Client: The target is an AsnC family transcriptional regulator from Nitrosopumilus sp. b1: MIGAYVLLNCKKGNEKKITELLKQIKEVKEAQCIDGPYNLIIKLESESKEKLHRVITWKIRKLEDVKATFTLRYDEESDACEDF

The starting antibody Fv, with heavy (HC) and light (LC) chains each numbered sequentially, is: VH: QVQLVQSGGEVKKPGASVKVSCKASGYSLTKLTISWVRQAPGQGLEWMGWIIAYFGVPNYEQKFQGRVTMTTDTSTGTAYMELRSLTSDDTAVYYCARVFSYFSGYSNHIALDVWGQGTTVTVSS VL: DIQLTQSPDSLAVSLGERATINCKSSQSHVNSNNGNNYVAWYQQKPGQPPKLLIYWTSNRFSGVPDRFSGSGSGTDFTLTISSLQAEDVAVYYCQQNYGINLTFGGGTKVDIK

The predicted pose of the binder on its target:
């Protein structure tokens, strides 16, 4: 299993709604509102990096009111970050 | 009201490591993102990176990648920054600060609204 | 890869006069979701940590006096102190983020003439 953390920017006031929608996605293991560079963070796990990229592109970014994403490190593999 | 209180100043020899603590009070550390910024004597501010406390997820400025480790201990409400392989160029005041994000529409802006008092690290032989 | 250039490096202003500090970004961000065309301004007095004055280019942070104002767009940003007071003697820094990485300007020292 490969993990990643994704930072999300969603419309102010919709954080709770978006968090609940995110938790319904299979690959999303945890979702939390934060005071940080973005207002939500999620933990993803999947069998491959390709699957994680597809989940971000087609499930997460397609949510209404999600406007920006930034993916941090794959779980314990590297400190490298990817921007989608 | 969030307050950040840092550990006391330290004197180190070249090649050693230093670990600076930053204790959060007045708010749960797990809801914060903590940035680390340093300032060499007579110089400007230099951003080092930040850590999202909830997951312990750091993001380091490229210059410090490989030499810095940022961590949190949520049980004590404390963030840490460790800098290894010190040289005299690392002599500075080290600050922790809370990341403040402002969202209007879909744009975000990142600033630092609450700062610790600073920790002076002196590296001398 | 954003550089912020502040000007002037220092200035001396008579009490009650206007002080103007400029900050120039090396590049304008064309995508508001990936980069911000906004700056923050900080005041730092000797022996003290920086204090946030202005965020989002023009919004005064809580407790900041009315004489501080920020403006600008694109690559050019300005901090104005409309009537300099003795307690305003400090170094002022601009700051921008690109994505999640922060960059500070080099600072502008403001003194009383």
């Amino acid at each position: 299993m490969i993990g990643a953390y994704v930072l999300l920017n969603c419309k102010k006031g919709n954080e709770k709604k978006i968090t609940e929608l995110l938790k319904q996605i299979k690959e999303v293991k945890e979702a939390q509102c934060i005071d940080g560079p973005y207002n939500l963070i999620i933990k993803l796990e999947s069998e491959s990096k390709e699957k994680l990229h597809r989940v971000i592109t087609w499930k997460i970014r397609k949510l209404e009111d999600v406007k920006a994403t930034f993916t941090l490190r794959y779980d314990e593999e590297s400190d490298a970050c990817e921007d989608f | 009201q969030v307050q950040l209180v840092q550990s006391g100043g330290e004197v180190k020899k070249p090649g050693a490591s230093v670990k600076v603590s930053c204790k959060a009070s007045g708010y749960s550390l797990t809801k914060l993102t903590i940035s680390w910024v340093r300032q060499a004597p007579g110089q400007g501010l230099e951003w080092m990176g930040w850590i999202i406390a909830y997951f312990g997820v750091p993001n380091y400025e490229q210059k410090f990648q490989g030499r810095v480790t940022m961590t949190t201990d949520t049980s004590t409400g404390t963030a840490y920054m460790e800098l290894r392989s010190l040289t005299s160029d690392d002599t500075a005041v080290y600050y922790c600060a809370r990341v403040f994000s402002y969202f209007s529409g879909y744009s975000n802006h990142i600033a630092l609204d609450v700062w610790g008092q600073g920790t002076t690290v002196t590296v001398s032989s | 890869d954003i550089q912020l250039t502040q000007s002037p490096d220092s200035l001396a202003v008579s009490l009650g006069e206007r002080a103007t500090i400029n900050c120039k970004s090396s590049q304008s961000h064309v995508n508001s979701n990936n980069g911000n065309n906004y700056v923050a301004w900080y005041q730092q007095k000797p022996g003290q940590p920086p204090k946030l004055l202005i965020y989002w280019t023009s919004n005064r942070f809580s407790g900041v006096p009315d004489r501080f104002s920020g403006s600008g767009s694109g690559t050019d940003f300005t901090l104005t102190i409309s009537s300099l007071q003795a307690e305003d003697v400090a170094v002022y820094y601009c700051q921008q983020n690109y994505g999640i990485n922060l960059t500070f300007g080099g600072g502008t020292k403001v003194d009383i003439k």

Consultant: All structures and binding outcomes here are computed predictions, not assay results.

Client: True or false: HC Y27->F + HC T33->S strengthens binding.

Consultant: False; predicted binding weakens. Both original residues hydrogen-bond to target D35, and HC T33 also packs against target P37. Losing the tyrosine hydroxyl or the threonine methyl could matter, but the variant has no reliable pose to show which.

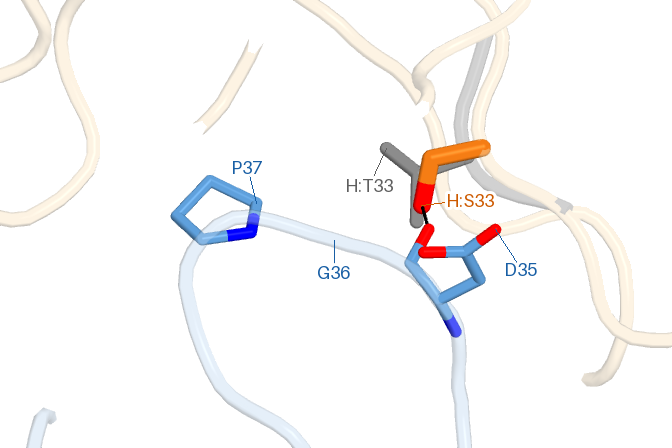
HC T33->S beside target D35, G36 and P37, with the old side chain gray, the new one orange and the target blue. Throughout, dashed lines are the polar contacts of just the one model drawn; the text follows the consensus of the predictions, so the two can differ.

Client: Does HC Y54->K make the association less stable?

Consultant: Yes, the modelled association is less stable. Tyrosine hydrogen-bonds to target E30 and rests on Q32. Lysine bonds to Q32 instead, without pairing with E30, and the hydrogen bonds from HC Y27 and HC K31 to target D35 disappear.

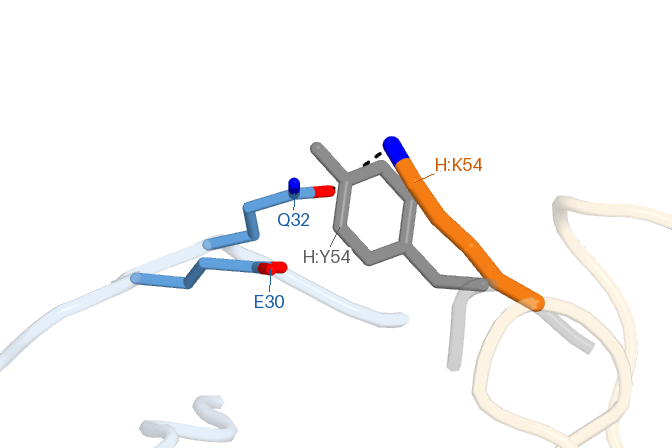
HC Y54->K with target E30 and Q32.

Client: With HC S101->A, would the binder hold on more firmly?

Consultant: No, less firmly, by prediction. The serine hydrogen-bonds to the backbone of target G36. Alanine has no hydroxyl and merely packs on target P37, suggesting that this loop needs a polar anchor.

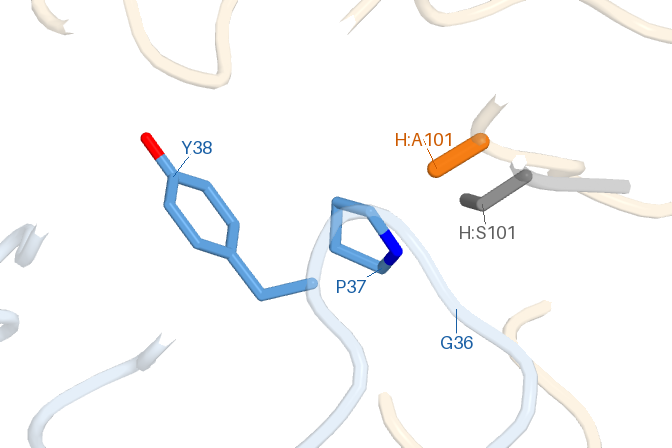
HC S101->A with target G36, P37 and Y38.

Client: Is the HC I110->V variant a weaker or stronger partner?

Consultant: Weaker, the predictions suggest. Isoleucine sits against target P37, and the shorter valine may fit that ring less well, though its placement is uncertain.

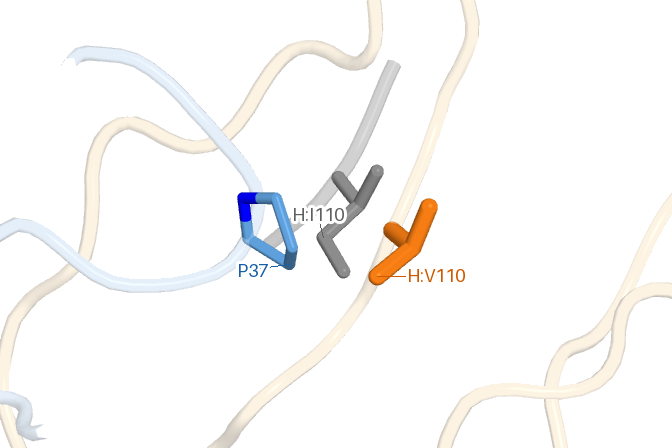
HC I110->V with target P37.

Client: True or false: HC W50->L + HC Y54->K strengthens binding.

Consultant: False; predicted binding is far weaker, with no dependable pose. Since the lysine alone costs less, removing tryptophan's broad contact with target L7 and P37 probably adds to the damage.

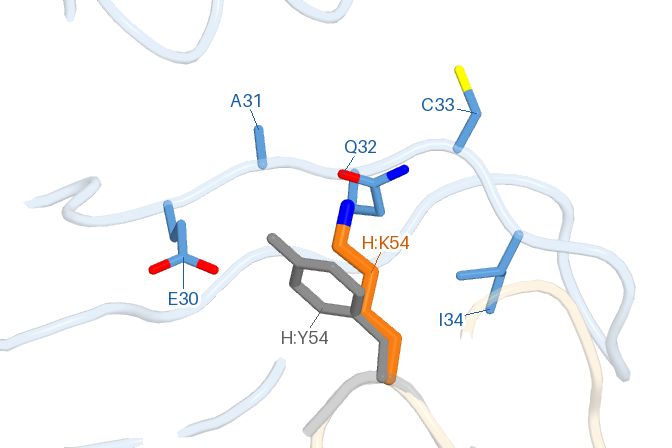
HC Y54->K, overlaid on the earlier pose, with target E30, Q32 and I34.

Client: Does HC F55->R + HC V99->H make the association less stable?

Consultant: No, it is predicted to be more stable, and this becomes the current lead. In CDR-H2, phenylalanine lies against target Y5, E30, I41 and K43. Arginine keeps the Y5 contact and forms a salt bridge with E30. In CDR-H3, histidine gives up valine's packing on target G36 and P37 and finds no steady partner. The pose shifts, bringing HC Y54 and HC V57 onto target I41. The salt bridge is a plausible cause, but neither substitution is tested alone.

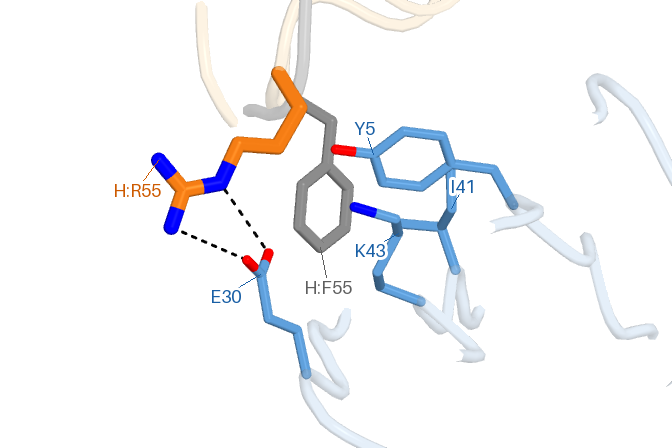
HC F55->R with target Y5, E30, I41 and K43.

Client: Would LC N33->G give a firmer hold?

Consultant: No, the computed hold is about the same, so the current lead stays. This CDR-L1 asparagine only grazes target Y38, K67 and A68. Glycine makes no lasting contact, though neighbouring LC N34 picks up target F70.

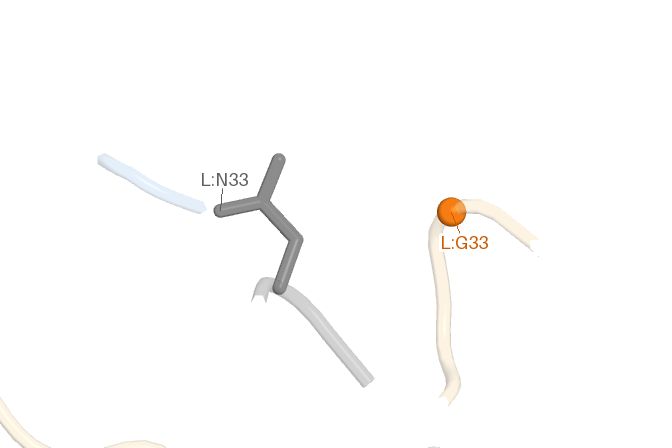
LC N33->G, with the old binder overlaid on the new pose and no target residue close enough to draw.

Client: Is the HC Y54->H variant weaker or stronger?

Consultant: Far weaker in the predictions, with no convincing pose. In the current lead, tyrosine bonds to target E30 while packing on Q32 and I41. Histidine is probably too short to do both.

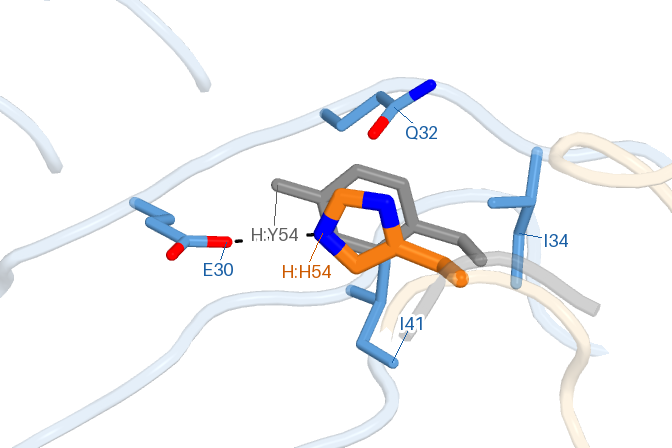
HC Y54->H with target E30, Q32, I34 and I41.

Client: True or false: HC Y54->W + HC G105->Q strengthens binding.

Consultant: False; binding is expected to be much weaker. Tryptophan lacks the hydroxyl suited to target E30, and glutamine could strain the loop where glycine makes a backbone hydrogen bond with target K12. With the pose unresolved, both explanations are tentative.

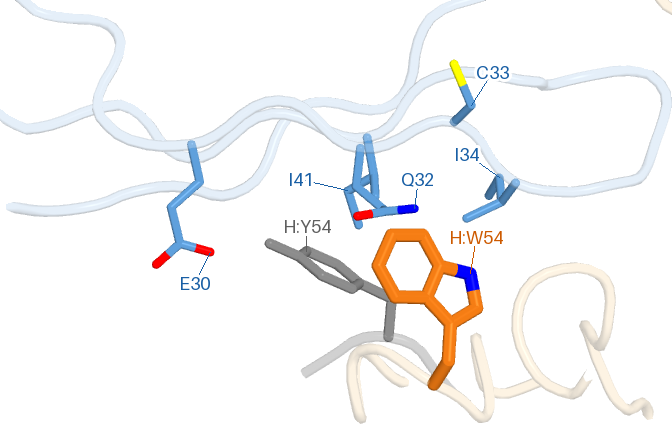
HC Y54->W, overlaid on the earlier pose, with target E30, Q32, I34 and I41.

Client: Does HC Y54->W + HC S104->G make the association less stable?

Consultant: Yes, much less stable by prediction, again without a trustworthy pose. The serine only brushes target K12. That makes the tryptophan, shared with the previous trial, the likelier cause, although glycine could also loosen the loop.

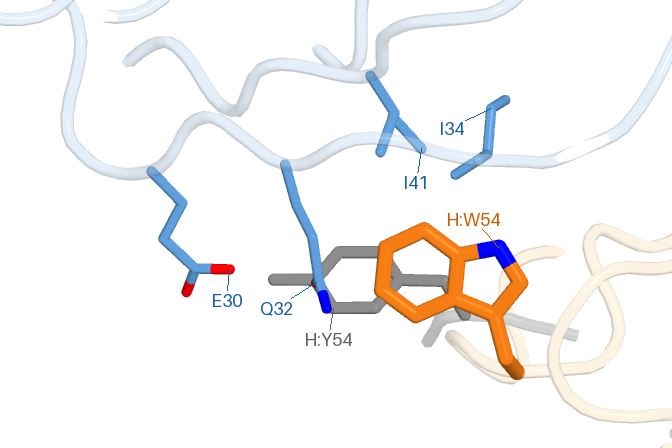
HC Y54->W with target E30, Q32, I34 and I41.

Client: With HC F103->D, would the binder hold on more firmly?

Consultant: Yes, more firmly in the model, and this becomes the current lead. Both residues only skim target K12, so the contacts do not explain the gain. A negative charge may suit that lysine's surroundings better than a little-used aromatic ring.

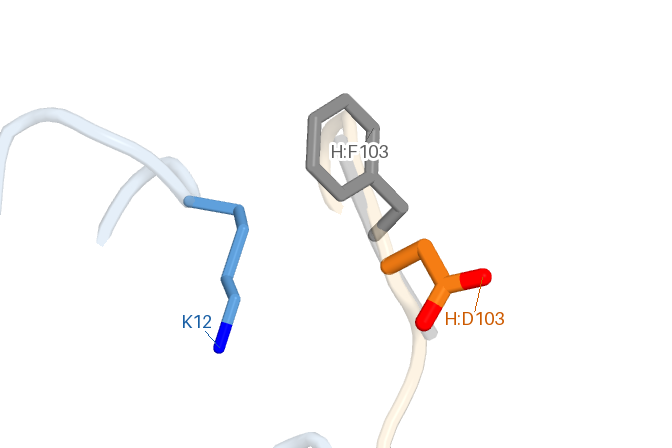
HC F103->D with target K12.

Client: Is the HC Y102->E variant a weaker or stronger partner?

Consultant: Weaker, according to the predictions. Tyrosine packs against target P37, as aromatic rings often do with proline. Glutamate loses that contact and hardly reaches target K12, while HC G105 loses its backbone bond to K12.

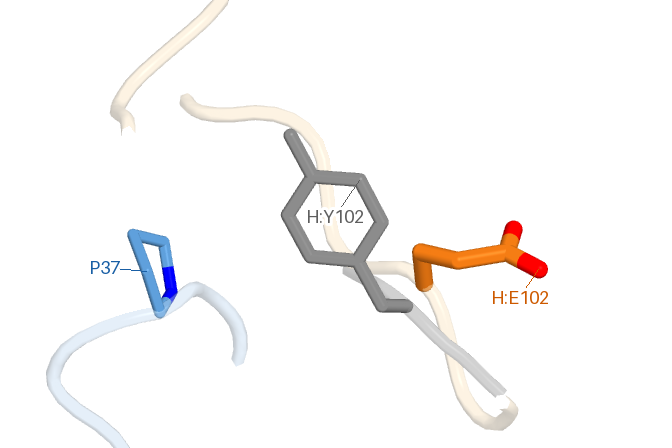
HC Y102->E with target P37.

Client: True or false: HC I52->S + HC R55->Y strengthens binding.

Consultant: False; computed binding weakens. Serine largely abandons the hydrophobic patch of target L7, I34 and I41 that isoleucine covers. The new tyrosine packs widely but replaces the salt bridge to target E30 with a hydrogen bond, and HC Y54 loses its own bond to E30. Either substitution could be responsible.

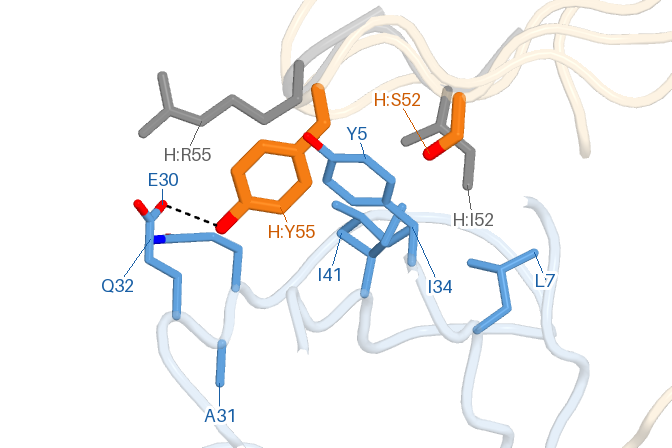
HC I52->S + HC R55->Y with target Y5, L7, E30, I34 and I41.

Client: Does LC N33->G make the association less stable, now that the current lead carries HC D103?

Consultant: No, predicted stability is about the same, and it is not kept. Faint contacts around target Y38 and K67 vanish, and LC N34 again settles on target F70.

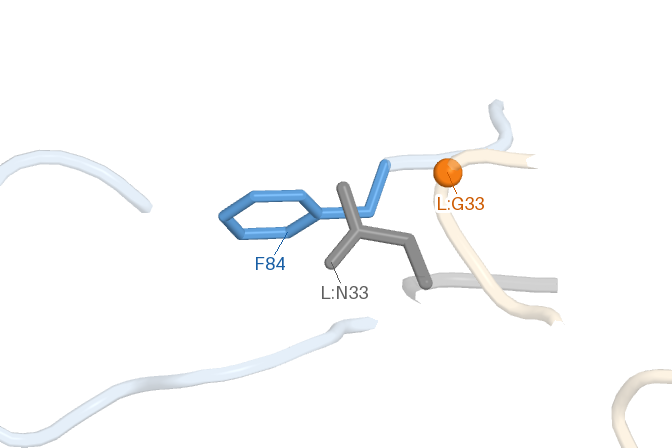
LC N33->G, with the old binder overlaid on the new pose, near target F84.

Client: Would HC I110->Y give a firmer hold?

Consultant: No, a far looser one is predicted. Isoleucine packs on target P37 and Y38, whereas tyrosine keeps only P37, and HC S101 loses its bond to target G36. Taken with the valine trial, this suggests a space that closely fits isoleucine.

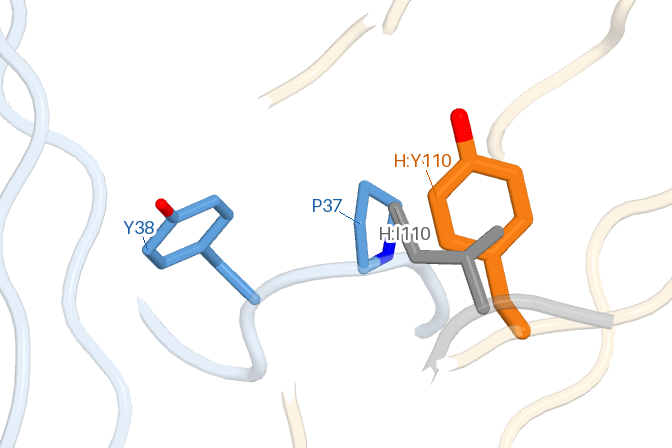
HC I110->Y with target P37 and Y38.

Client: Is the HC D103->N + HC N108->W variant weaker or stronger?

Consultant: Much weaker, the model suggests. Tryptophan extends asparagine's contact with target Y38 to N9, K67 and A68, but the HC G105 bond to target K12 and the HC I110 packing on target P37 are lost. Its bulk may displace CDR-H3, though removing the charge near K12 could also contribute.

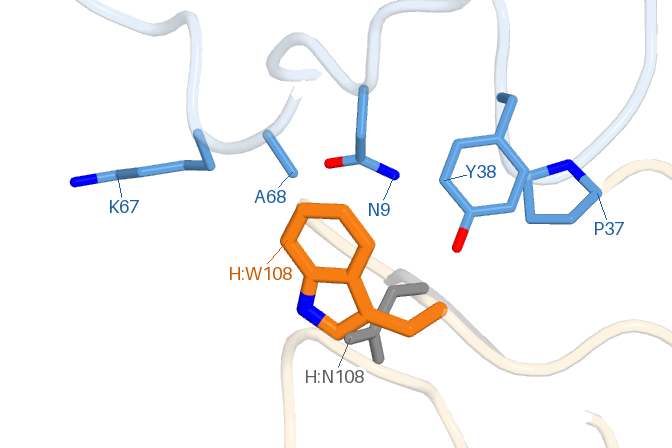
HC N108->W with target N9, P37, Y38, K67 and A68.

Client: True or false: LC N33->W strengthens binding.

Consultant: False; predicted binding is essentially unchanged, so the current lead stays. Even this large ring only grazes target Y38, which suggests the position is peripheral.

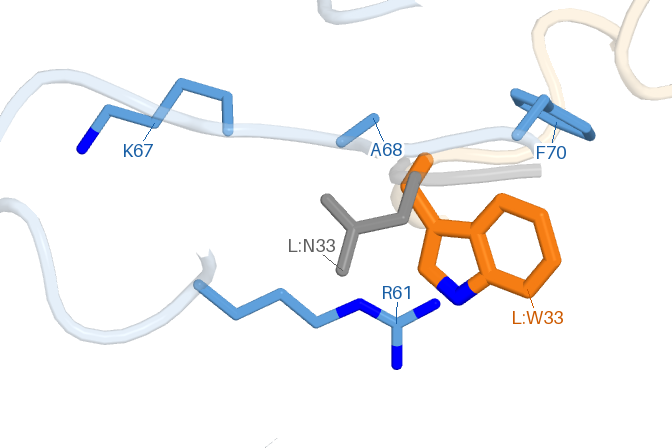
LC N33->W with target R61, K67, A68 and F70.

Client: Does HC L32->D make the association less stable?

Consultant: Yes, far less stable in the predictions, with no credible pose. Leucine scarcely meets target D35. Aspartate might repel that residue or disturb the fold of CDR-H1, but the contacts cannot settle it.

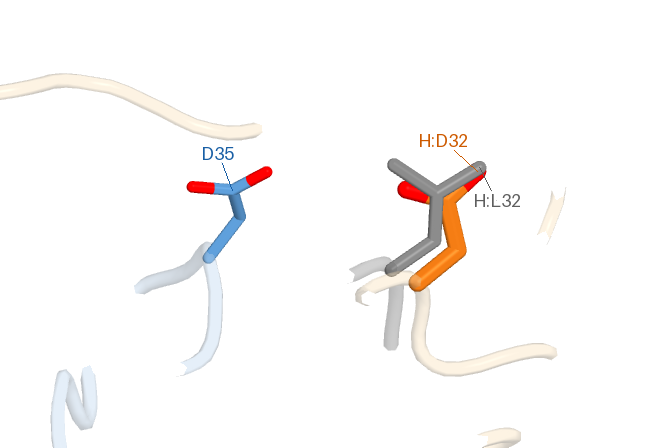
HC L32->D with target D35.

Client: Which design comes out best overall?

Consultant: The one carrying HC F55->R + HC V99->H + HC F103->D. It is predicted to bind far better than the start, with moderate confidence in its interface. Its sequence is: VH: QVQLVQSGGEVKKPGASVKVSCKASGYSLTKLTISWVRQAPGQGLEWMGWIIAYRGVPNYEQKFQGRVTMTTDTSTGTAYMELRSLTSDDTAVYYCARHFSYDSGYSNHIALDVWGQGTTVTVSS VL: DIQLTQSPDSLAVSLGERATINCKSSQSHVNSNNGNNYVAWYQQKPGQPPKLLIYWTSNRFSGVPDRFSGSGSGTDFTLTISSLQAEDVAVYYCQQNYGINLTFGGGTKVDIK

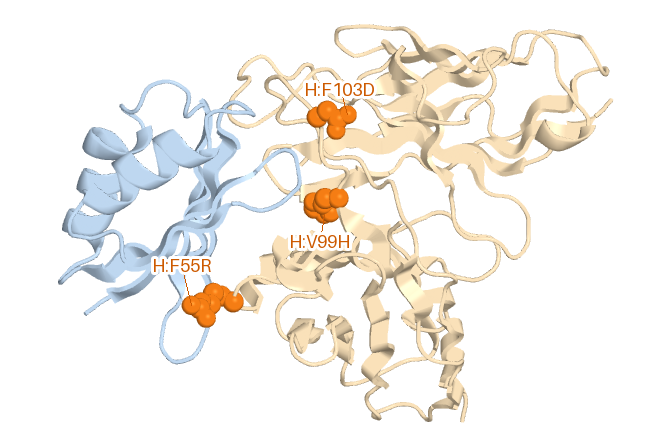
The whole final complex, with the target pale blue, the binder pale orange and the changed side chains as orange spheres.

Client: What does this target want from a binder?

Consultant: On the target's strands, the predictions favor hydrophobic side chains at HC W50, I52 and V57, together covering target Y5, L7, I41 and L72. Beside them, target E30 takes a hydrogen bond from HC Y54 and a salt bridge from HC R55.

Along the target's D35 to Y38 loop, they favor hydrogen bonds from HC Y27, the HC K31 backbone and the HC S101 hydroxyl, with an aromatic ring at HC 102 and isoleucine at HC 110 against P37. Near target K12, they favor aspartate at HC 103 and an intact backbone bond from HC G105.

They argue against replacing HC Y54, resizing HC I110, placing acids at HC 32 or 102 and, less certainly, shrinking HC W50 or enlarging HC N108. Changing LC N33 offers little.